Our target is CMJ61_01650, annotated as a nucleoid-associated protein, and the starting binder is an antibody Fv whose heavy chain (HC) does most of the gripping while its light chain (LC) covers one edge.

Target: MSGSFGDMGNLLKQAQRMQAAMTEAREELDELELVGSSGGGVVGVTVSANGDVKSVRIAEEAMKAEDRGLLEDLVLAAAQDALGQAKRTREERLAKVTGGLNLPGFQ

Starting design: VH: EVQLQESGPGLAKPSQTLSLTCSVTGSFDTRDEWNWIRKFPGNKLEYMGYIALKRFKIYNPSLKSQISITRDTSKNHYYLQLNSVTTEDTATYYCARIGDGYPPRVVWGTGTTVTVSS VL: DIVLTQSPASLPVSLGQRATISCRASKSVILWGKNQLHWYQQKPGQPPKPLIYLASKLHSGVPARFSGSGSGTDFTLNIHPVEEEDAATYYCQHFSSPPYTFGGGTKLEIK

Structure prediction before any mutation:
Amino acid sequence: MSGSFGDMGNLLKQAQRMQAAMTEAREELDELELVGSSGGGVVGVTVSANGDVKSVRIAEEAMKAEDRGLLEDLVLAAAQDALGQAKRTREERLAKVTGGLNLPGFQ
Amino acid sequence: EVQLQESGPGLAKPSQTLSLTCSVTGSFDTRDEWNWIRKFPGNKLEYMGYIALKRFKIYNPSLKSQISITRDTSKNHYYLQLNSVTTEDTATYYCARIGDGYPPRVVWGTGTTVTVSS
Amino acid sequence: DIVLTQSPASLPVSLGQRATISCRASKSVILWGKNQLHWYQQKPGQPPKPLIYLASKLHSGVPARFSGSGSGTDFTLNIHPVEEEDAATYYCQHFSSPPYTFGGGTKLEIK
């Protein structure tokens, strides 16, 4: 029945370290750019790891079909690829933060 | 886990249409590029083309008048047709998925050899 | 069409030494800020196996003795130290603009 006040102080320090690590991770993710593509690179979509869309680029090969529906499908596929990468990257980065912190009472 | 397996006639005669099937086990994601590549005697690789999405296709210009790539998603198959073959089309034919992204999701089939001779 | 020229065509090398394979593109293979240049290993009777993507990044399961470098038009695959199992033909391929051509191949032989 001893040490409960000292244990509370340690829990607060670990929670503060986790919050700081999470904030740092989110800031890194905001600045990390990922490119999704489709058609082997005939369309590219750039996003941040947090999912903010930055740009879309379309090569002439995507335009040759002169088919708006195909181009829309290519852009959609590239965006899905970019956002899928972002989700995996975000999940992996944040998992390192939670897996690296050991806070008593959070079991 | 995606696996690809080519099947074809093994032997064809000049002027015939060569038809190959790639059977896909596992996910047949139409957002990926579903390619055909061939390897000639002498170990040179030639990129032939792909199909992606519903009907987006890219062909090597050197084959444009001969090649057709099609897909049947209900069977998890995609196909190569090469018209008016000659002995120069003797090769080992590979199908390959090359997924867009980072890293690219690359899977090759085991290959099927086609000999074109009279 | 972007032409990829590999050299040498045949590369005899002793076990434990360094093998260096060149791939040169007729035009830049940079697309969206990334070098769209990839390396494959093909052993007899097997399909090509991916080794390197984006010029320098190892595919999963590829030993660290393989490395890639270069940018734009000039690329290199290095193998150090060369082991018996590395006897194979090596190909570069670009994915910057269709058609996605291959280099002519380099046959690595263990002396």

Both the structures and the binding effects described here were computed, not measured, and whether any of these designs really binds is unknown. Residues are numbered sequentially along each chain.

In the starting model, CDR-H2 lay along a target helix, with HC L53 against D73 and L74, and HC F56 among V42, A62, L70 and L74. HC R55 formed a salt bridge with the target's D67. HC Y50 and E33 hydrogen-bonded to the backbone of the target's glycine loop, G39 and G40, and HC D100, in CDR-H3, bonded with S37, S38 and G40. On the light chain, W32 covered V35, G44 and R57, F95 met G40, and P98 met E61.

The first round paired two CDR-H2 mutations, HC Y50Q and R55W. Y50 had touched G39 with its ring as well as hydrogen-bonding to its backbone, and R55 held the salt bridge to D67. Together they were predicted to weaken binding, so the parent stayed. Q50 kept the hydrogen bond but lost the ring contact; W55 hydrogen-bonded to D67 and reached L70. Losing a positive charge beside an acidic residue probably hurt, though the pair was not separated.

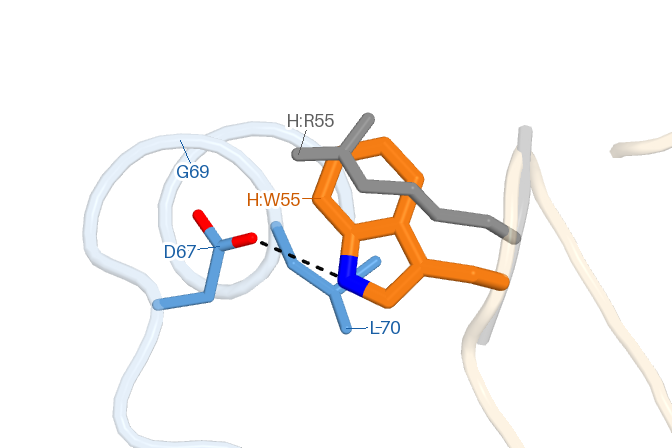
HC R55W beside the target's D67, G69 and L70, with the old side chain in gray, the new one in orange and the target in blue. Throughout, dashed lines are the polar contacts of just the one model drawn; the text counts only contacts that most of the models share.

Next came HC F56I, replacing the ring that sat among V42, A62, L70 and L74, with LC F95D, in the CDR-L3 loop over G40. Predicted binding was much weaker, and the parent was kept. The model gave no trustworthy placement for the variant, so there were no new contacts to compare. F95D trades a hydrophobic ring for a charge, which may have contributed, but F56I could equally be to blame.

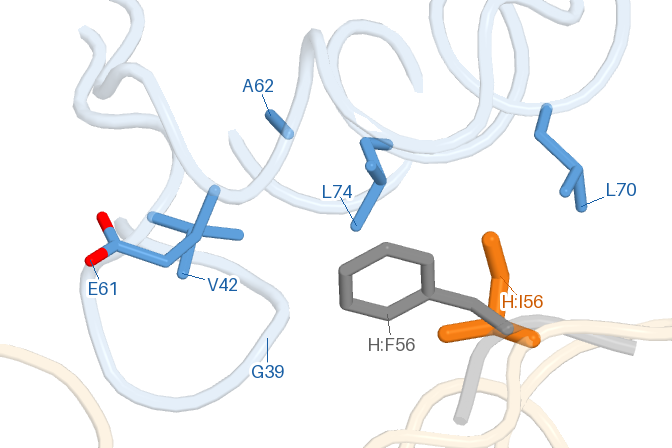
HC F56I, laid onto the earlier design's pose, near the target's V42, A62, L70 and L74.

Another round tried HC F56Y in the same greasy setting, plus HC G101S in CDR-H3, where the glycine only grazed S37, D81 and Q85, and LC P98Y, at the proline resting on E61. The trio was predicted to be strongly deleterious and was dropped. Again the pose was unreliable. Tyrosine's hydroxyl adds polarity where F56 had mostly hydrophobic neighbors, a plausible but unproven cause.

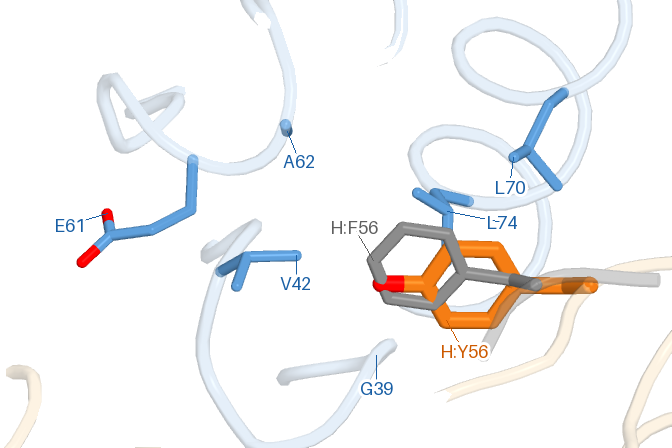
HC F56Y near the target's V42, A62, L70 and L74.

HC Y50D then put an acid where the tyrosine had met G39. It came with HC R105A, at a CDR-H3 arginine with no steady target contact, and LC F95G, which stripped the ring from G40. Binding was predicted to fall sharply, leaving the parent in place. No dependable contacts were modelled. Two of the three mutations removed aromatic rings from the glycine loop, which may explain the drop.

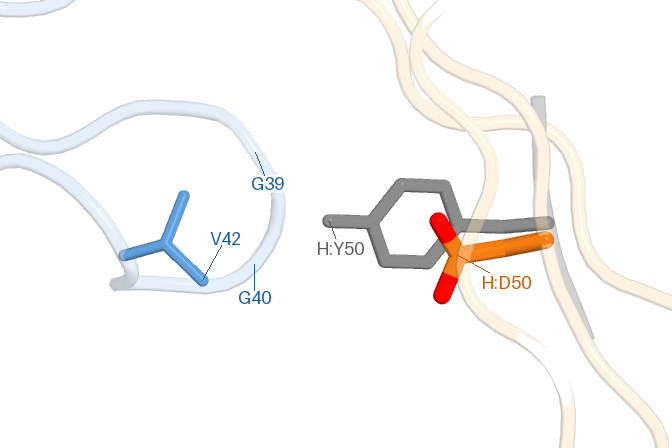
HC Y50D near the target's G39, G40 and V42.

The following round combined HC I58K, at the CDR-H2 isoleucine resting on the target's E61, with HC Y102S, at a CDR-H3 tyrosine that brushed Q85. The result was predicted to be neutral, and the parent was retained. K58 still touched E61, but no salt bridge appeared in the model, perhaps why the opposite charge brought no gain. S102 had no steady contact, while F56 picked up G39.

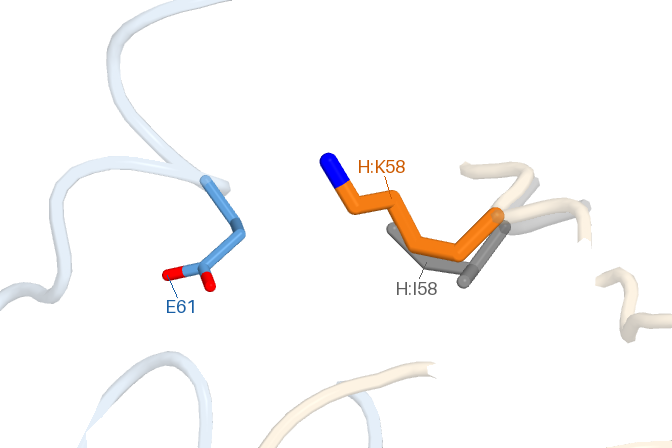
HC I58K beside the target's E61.

Two hydrophobic swaps in CDR-H2 came next: HC L53F, where leucine had covered D73 and L74, and HC F56L, where the ring had touched V42, A62, L70 and L74. The pair was predicted to strengthen binding, and both mutations went into the new parent. F53 spread over S38, L70, D73, L74 and A77, while L56 kept L70 and L74. Y50 lost its ring contact with G39, and D100 its bond to S37. The broader reach of F53 likely outweighed these losses, though the swaps were only tested together.

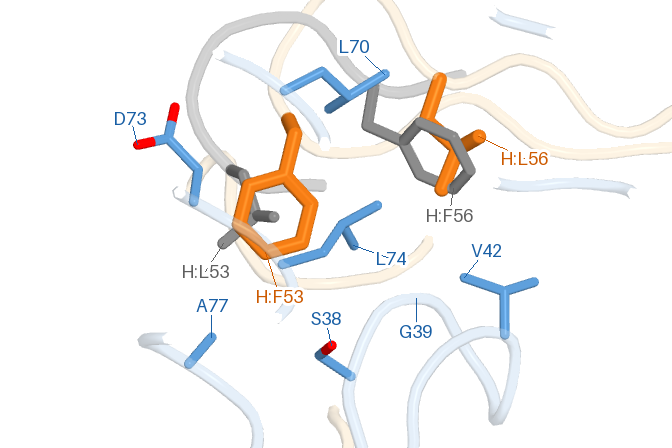
HC L53F and F56L against the target's L70, D73, L74 and A77.

With that parent, HC F53D was tried at the center of the new contact, alongside HC R31N in CDR-H1, where the arginine now only skimmed Q80. Affinity was expected to drop severely, so neither was kept. The variant's pose could not be trusted. Aspartate would give up the hydrophobic cover and bring a negative charge toward the target's D73, a likely problem.

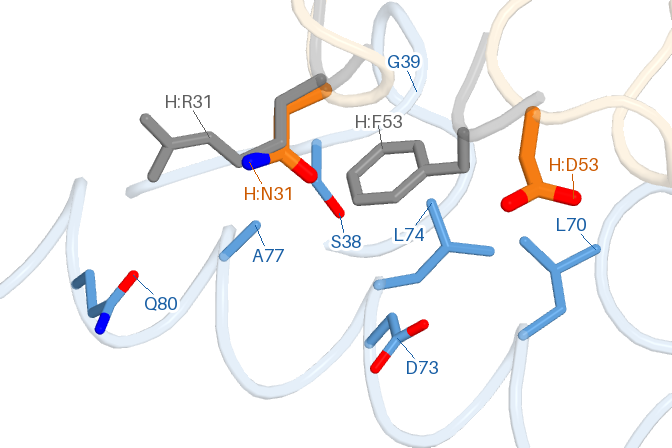
HC F53D and R31N, laid onto the earlier design's pose, near the target's L70, D73, L74 and Q80.

A gentler set followed: HC Y50F, removing the hydroxyl at the residue bonded to G39's backbone; HC F53Y, adding one over the helix; and LC F95Y, at the ring facing G40. Predicted binding was weaker, and the parent held. F50 touched G39 and G40 without a hydrogen bond, Y53 no longer reached S38 or A77, and Y95 still met G40. R55 gained a salt bridge with D73, and LC Y100 a bond to G40's backbone. Those gains apparently did not make up for the lost hydrogen bond and narrower cover.

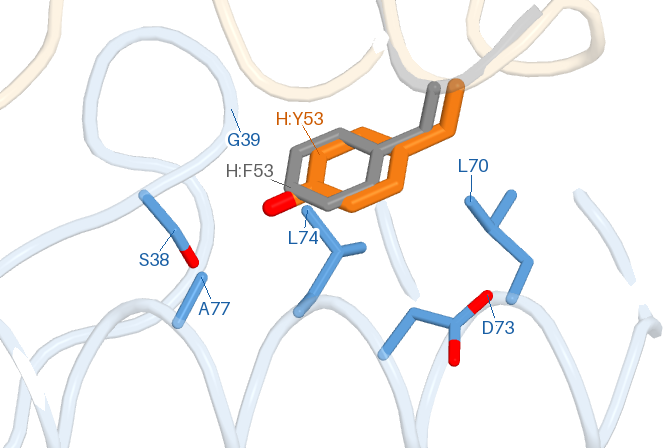
HC F53Y near the target's S38, L70, D73, L74 and A77.

HC Y50T and F53Q made the same two positions smaller or more polar, and LC P98K placed a lysine at the proline beside E61. The combination was predicted to be highly deleterious, and the parent carried on. Its modelled contacts were too uncertain to read. Glutamine is a poor replacement for a ring lying over L70, L74 and A77, but the three effects remain tangled.

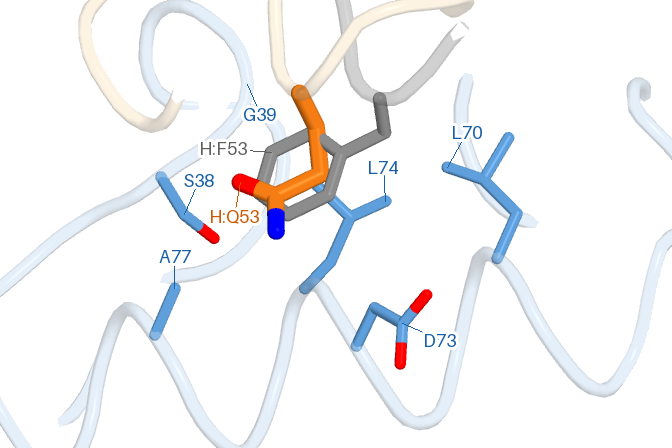
HC F53Q near the target's L70, D73, L74 and A77.

Attention then moved to CDR-H3 with HC D100Y, where aspartate had touched S37 and S38 and hydrogen-bonded to the backbone of S38, G39 and G40. Three CDR-L3 mutations joined it: LC S97D, at a residue without steady contact; P98N, beside E61; and Y100I, at a tyrosine grazing G40. Together they were expected to enhance affinity, and all four were carried forward. HC Y100 switched to A77 and D81, touching both and hydrogen-bonding to their backbone. HC Y50 regained G39 and added G40, and L56 reached G39. On the light chain, D97 sat near like-charged E61, N98 only grazed that residue, I100 made no steady contact, and W32 lost V35. Tyrosine's ability to offer both a ring and a hydrogen bond may account for much of the gain, but no variant isolated it.

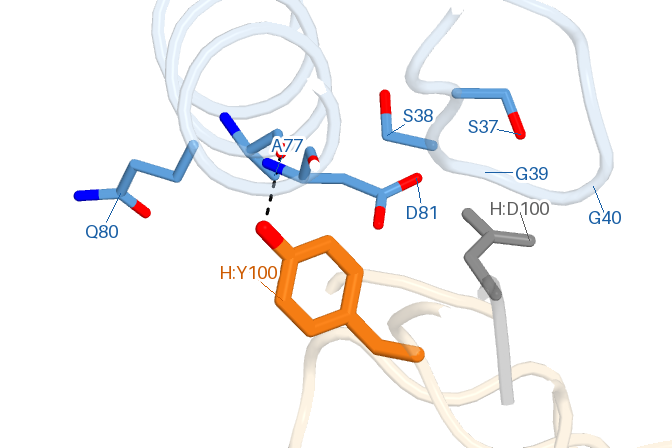
HC D100Y near the target's S37, S38, A77 and D81.

HC F53G erased the side chain covering the helix, HC R55M removed the positive partner of D67, and LC N98T altered the light contact with E61. Predicted binding was far weaker, so the parent was unchanged. No reliable pose emerged. Losing both a large hydrophobic surface and a salt bridge is a reasonable explanation.

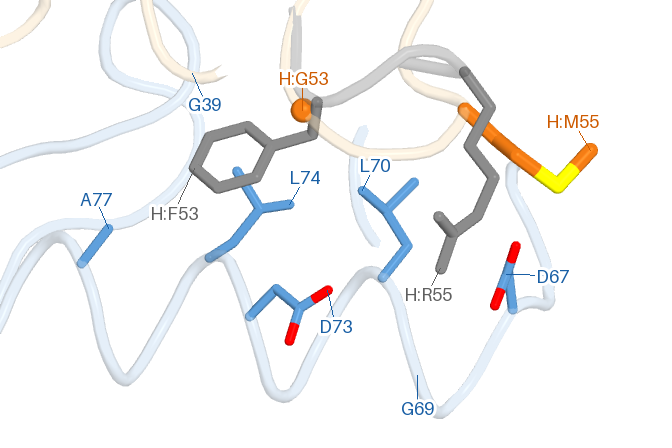
HC F53G and R55M, laid onto the earlier design's pose, near the target's D67, L70, D73 and L74.

Four mutations made up the next round. HC E33H replaced the acid bonded to G40's backbone, HC L56Y the leucine over G39, L70 and L74, and HC I58D the isoleucine on E61. LC W32L replaced the CDR-L1 tryptophan that touched G44 and R57 and bonded to G41's backbone. The set was predicted to weaken binding greatly and was discarded. Without a credible pose, the contacts offer no explanation; I58D would bring like charge toward E61, one likely fault among several possible ones.

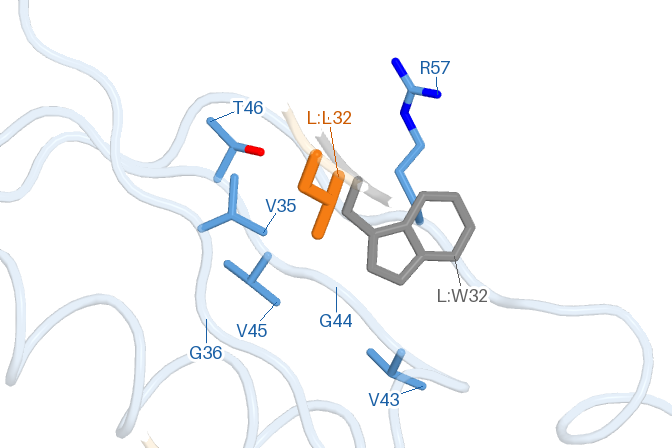
LC W32L, laid onto the earlier design's pose, near the target's V35, G44 and R57.

The same tryptophan was then mutated differently, as LC W32E. Alongside it were HC K54G, at a CDR-H2 lysine without steady contact, and LC I100W, at the isoleucine that also lacked one. This trio was predicted to be beneficial, and all three mutations entered the parent. E32 formed a salt bridge with the target's R57 while touching V35 and G44, and W100 settled on G40. HC R55 added a salt bridge to D73. LC L31 moved from G41 to R57, F95 lost G40, and D97 was no longer close to E61. The new opposite-charge pairing probably helped, though its share is unknown; G54 still touched nothing steadily.

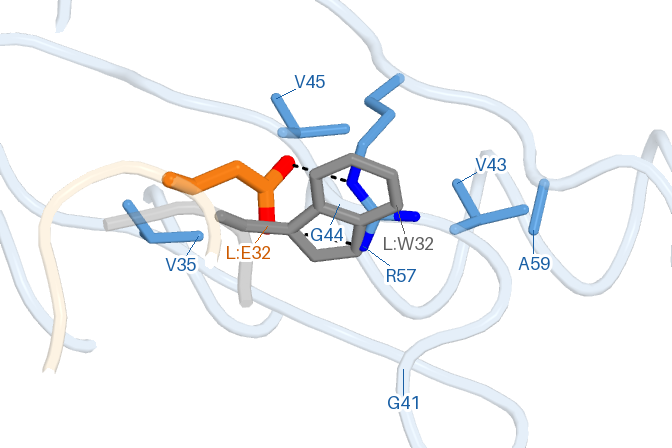
LC W32E near the target's V35, G44 and R57.

HC Y50P, L56R and I58S struck three CDR-H2 positions at once: the tyrosine on G39 and G40, the leucine against G39, L70 and L74, and the isoleucine on E61. Affinity was expected to fall steeply, and the parent survived intact. The variant had no dependable pose. A charged arginine suits leucine's hydrophobic surroundings poorly, and proline cannot replace tyrosine's side-chain hydrogen bond.

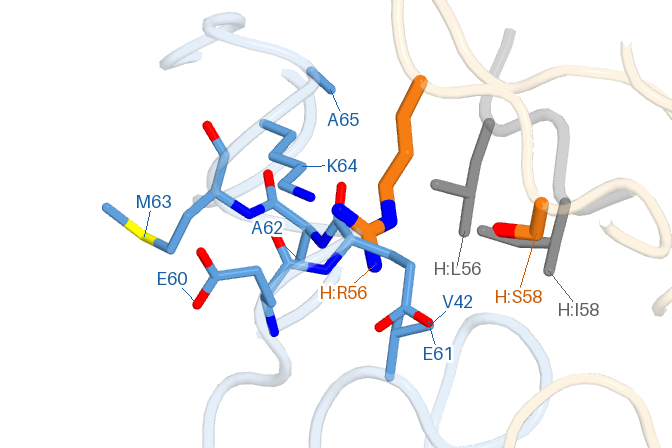
HC L56R and I58S, laid onto the earlier design's pose, near the target's V42, E61 and A62.

In the next round, LC E32F exchanged the acid paired with R57 for a ring, while HC A52K enlarged a CDR-H2 alanine that only grazed G39. The change was predicted to be severely deleterious, and the parent remained. No new contacts could be assigned with confidence. F32 cannot form the salt bridge to R57, although the bulky, charged K52 may share the blame.

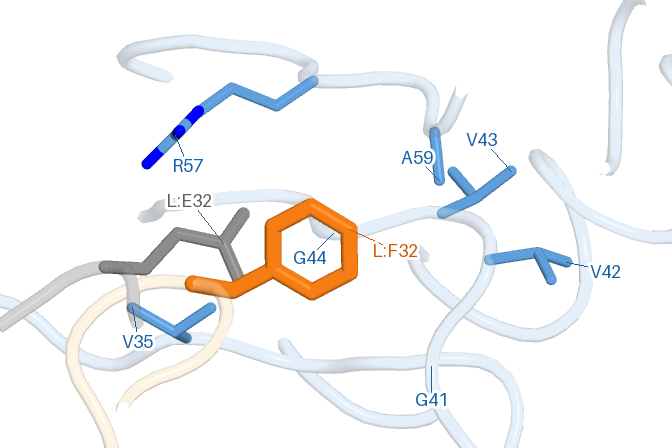
LC E32F near the target's V35, G44 and R57.

HC E33A, F53Y and I58T tested the glycine-loop acid, the ring over the helix and the residue on E61 together. Predicted binding was much weaker, and the parent was kept. Here the contacts were readable. A33 merely grazed G40 without a hydrogen bond, Y53 lost S38 and A77, and T58 still met E61. R55 still touched D67, but HC Y100 lost its hydrogen bonds to A77 and D81 and its contact with A77. The loss of hydrogen bonds likely mattered.

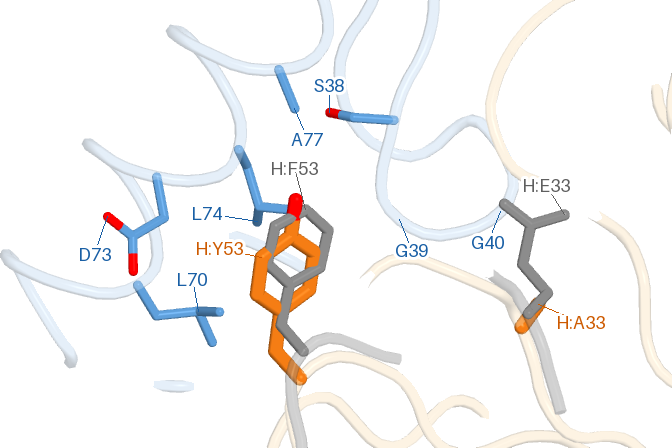
HC F53Y and E33A near the target's G39, G40, L70 and L74.

HC F53L restored the original leucine over the helix, and HC Y102L replaced a tyrosine whose backbone now bonded to D81 and R88 while its side chain touched Q85. LC K34Y changed a CDR-L1 lysine resting on V35, and LC N98D put an acid near E61. Together they were predicted to weaken binding severely, and the parent stood. The pose was unreliable. Leucine's smaller surface and the like charge near E61 both fit the result, without proving either cause.

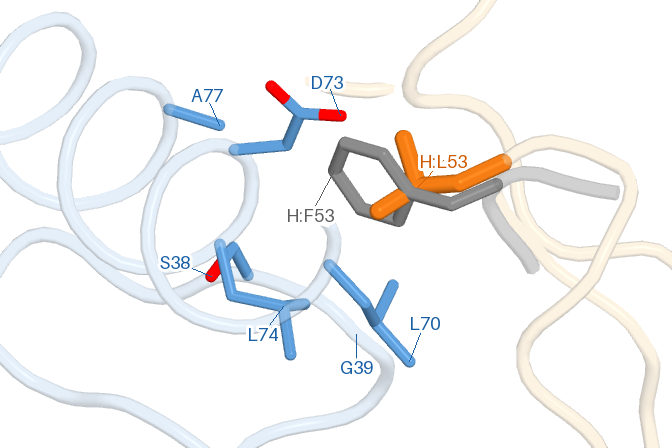
HC F53L, laid onto the earlier design's pose, near the target's S38, L70, D73, L74 and A77.

That left the parent from the round with LC W32E as the overall best, with far stronger predicted binding than the start and a moderately confident modelled interface.

Final design: VH: EVQLQESGPGLAKPSQTLSLTCSVTGSFDTRDEWNWIRKFPGNKLEYMGYIAFGRLKIYNPSLKSQISITRDTSKNHYYLQLNSVTTEDTATYYCARIGYGYPPRVVWGTGTTVTVSS VL: DIVLTQSPASLPVSLGQRATISCRASKSVILEGKNQLHWYQQKPGQPPKPLIYLASKLHSGVPARFSGSGSGTDFTLNIHPVEEEDAATYYCQHFSDNPWTFGGGTKLEIK

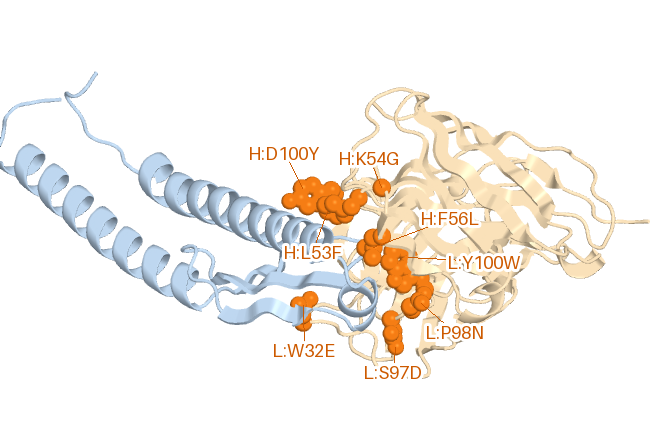
The whole final complex, with the target in pale blue, the binder in pale orange and the side chains that differ from the start as orange spheres.

The predictions favor a binder that covers the target's L70, L74 and A77 with hydrophobic surface and meets the charges around them with opposite ones. HC 53 is best served by phenylalanine: every round that replaced it, even with tyrosine or leucine, lost ground, always with other mutations present. HC 56 favors leucine beside it; isoleucine, tyrosine and arginine all appeared in losing rounds.

At the glycine loop, HC Y50 supplies a ring and a hydrogen bond, and no round that replaced it improved on its parent. HC E33 adds another hydrogen bond and is worth keeping. HC R55 should stay positive to face D67 and D73. HC Y100 appears to suit A77 and D81, though it arrived with three other mutations. Near E61, HC I58 tolerated lysine in a neutral round, while acidic or small polar replacements appeared only in failures.

On the light chain, an acid at 32 suits R57, and tryptophan at 100 can cover G40, though the two arrived together. The main things to avoid are acids facing D73 or E61, polar or charged groups against L70 and L74, and the loss of the hydrogen bonds to the glycine loop. Since nearly every round mixed mutations, these are computed preferences to test one at a time, not settled rules.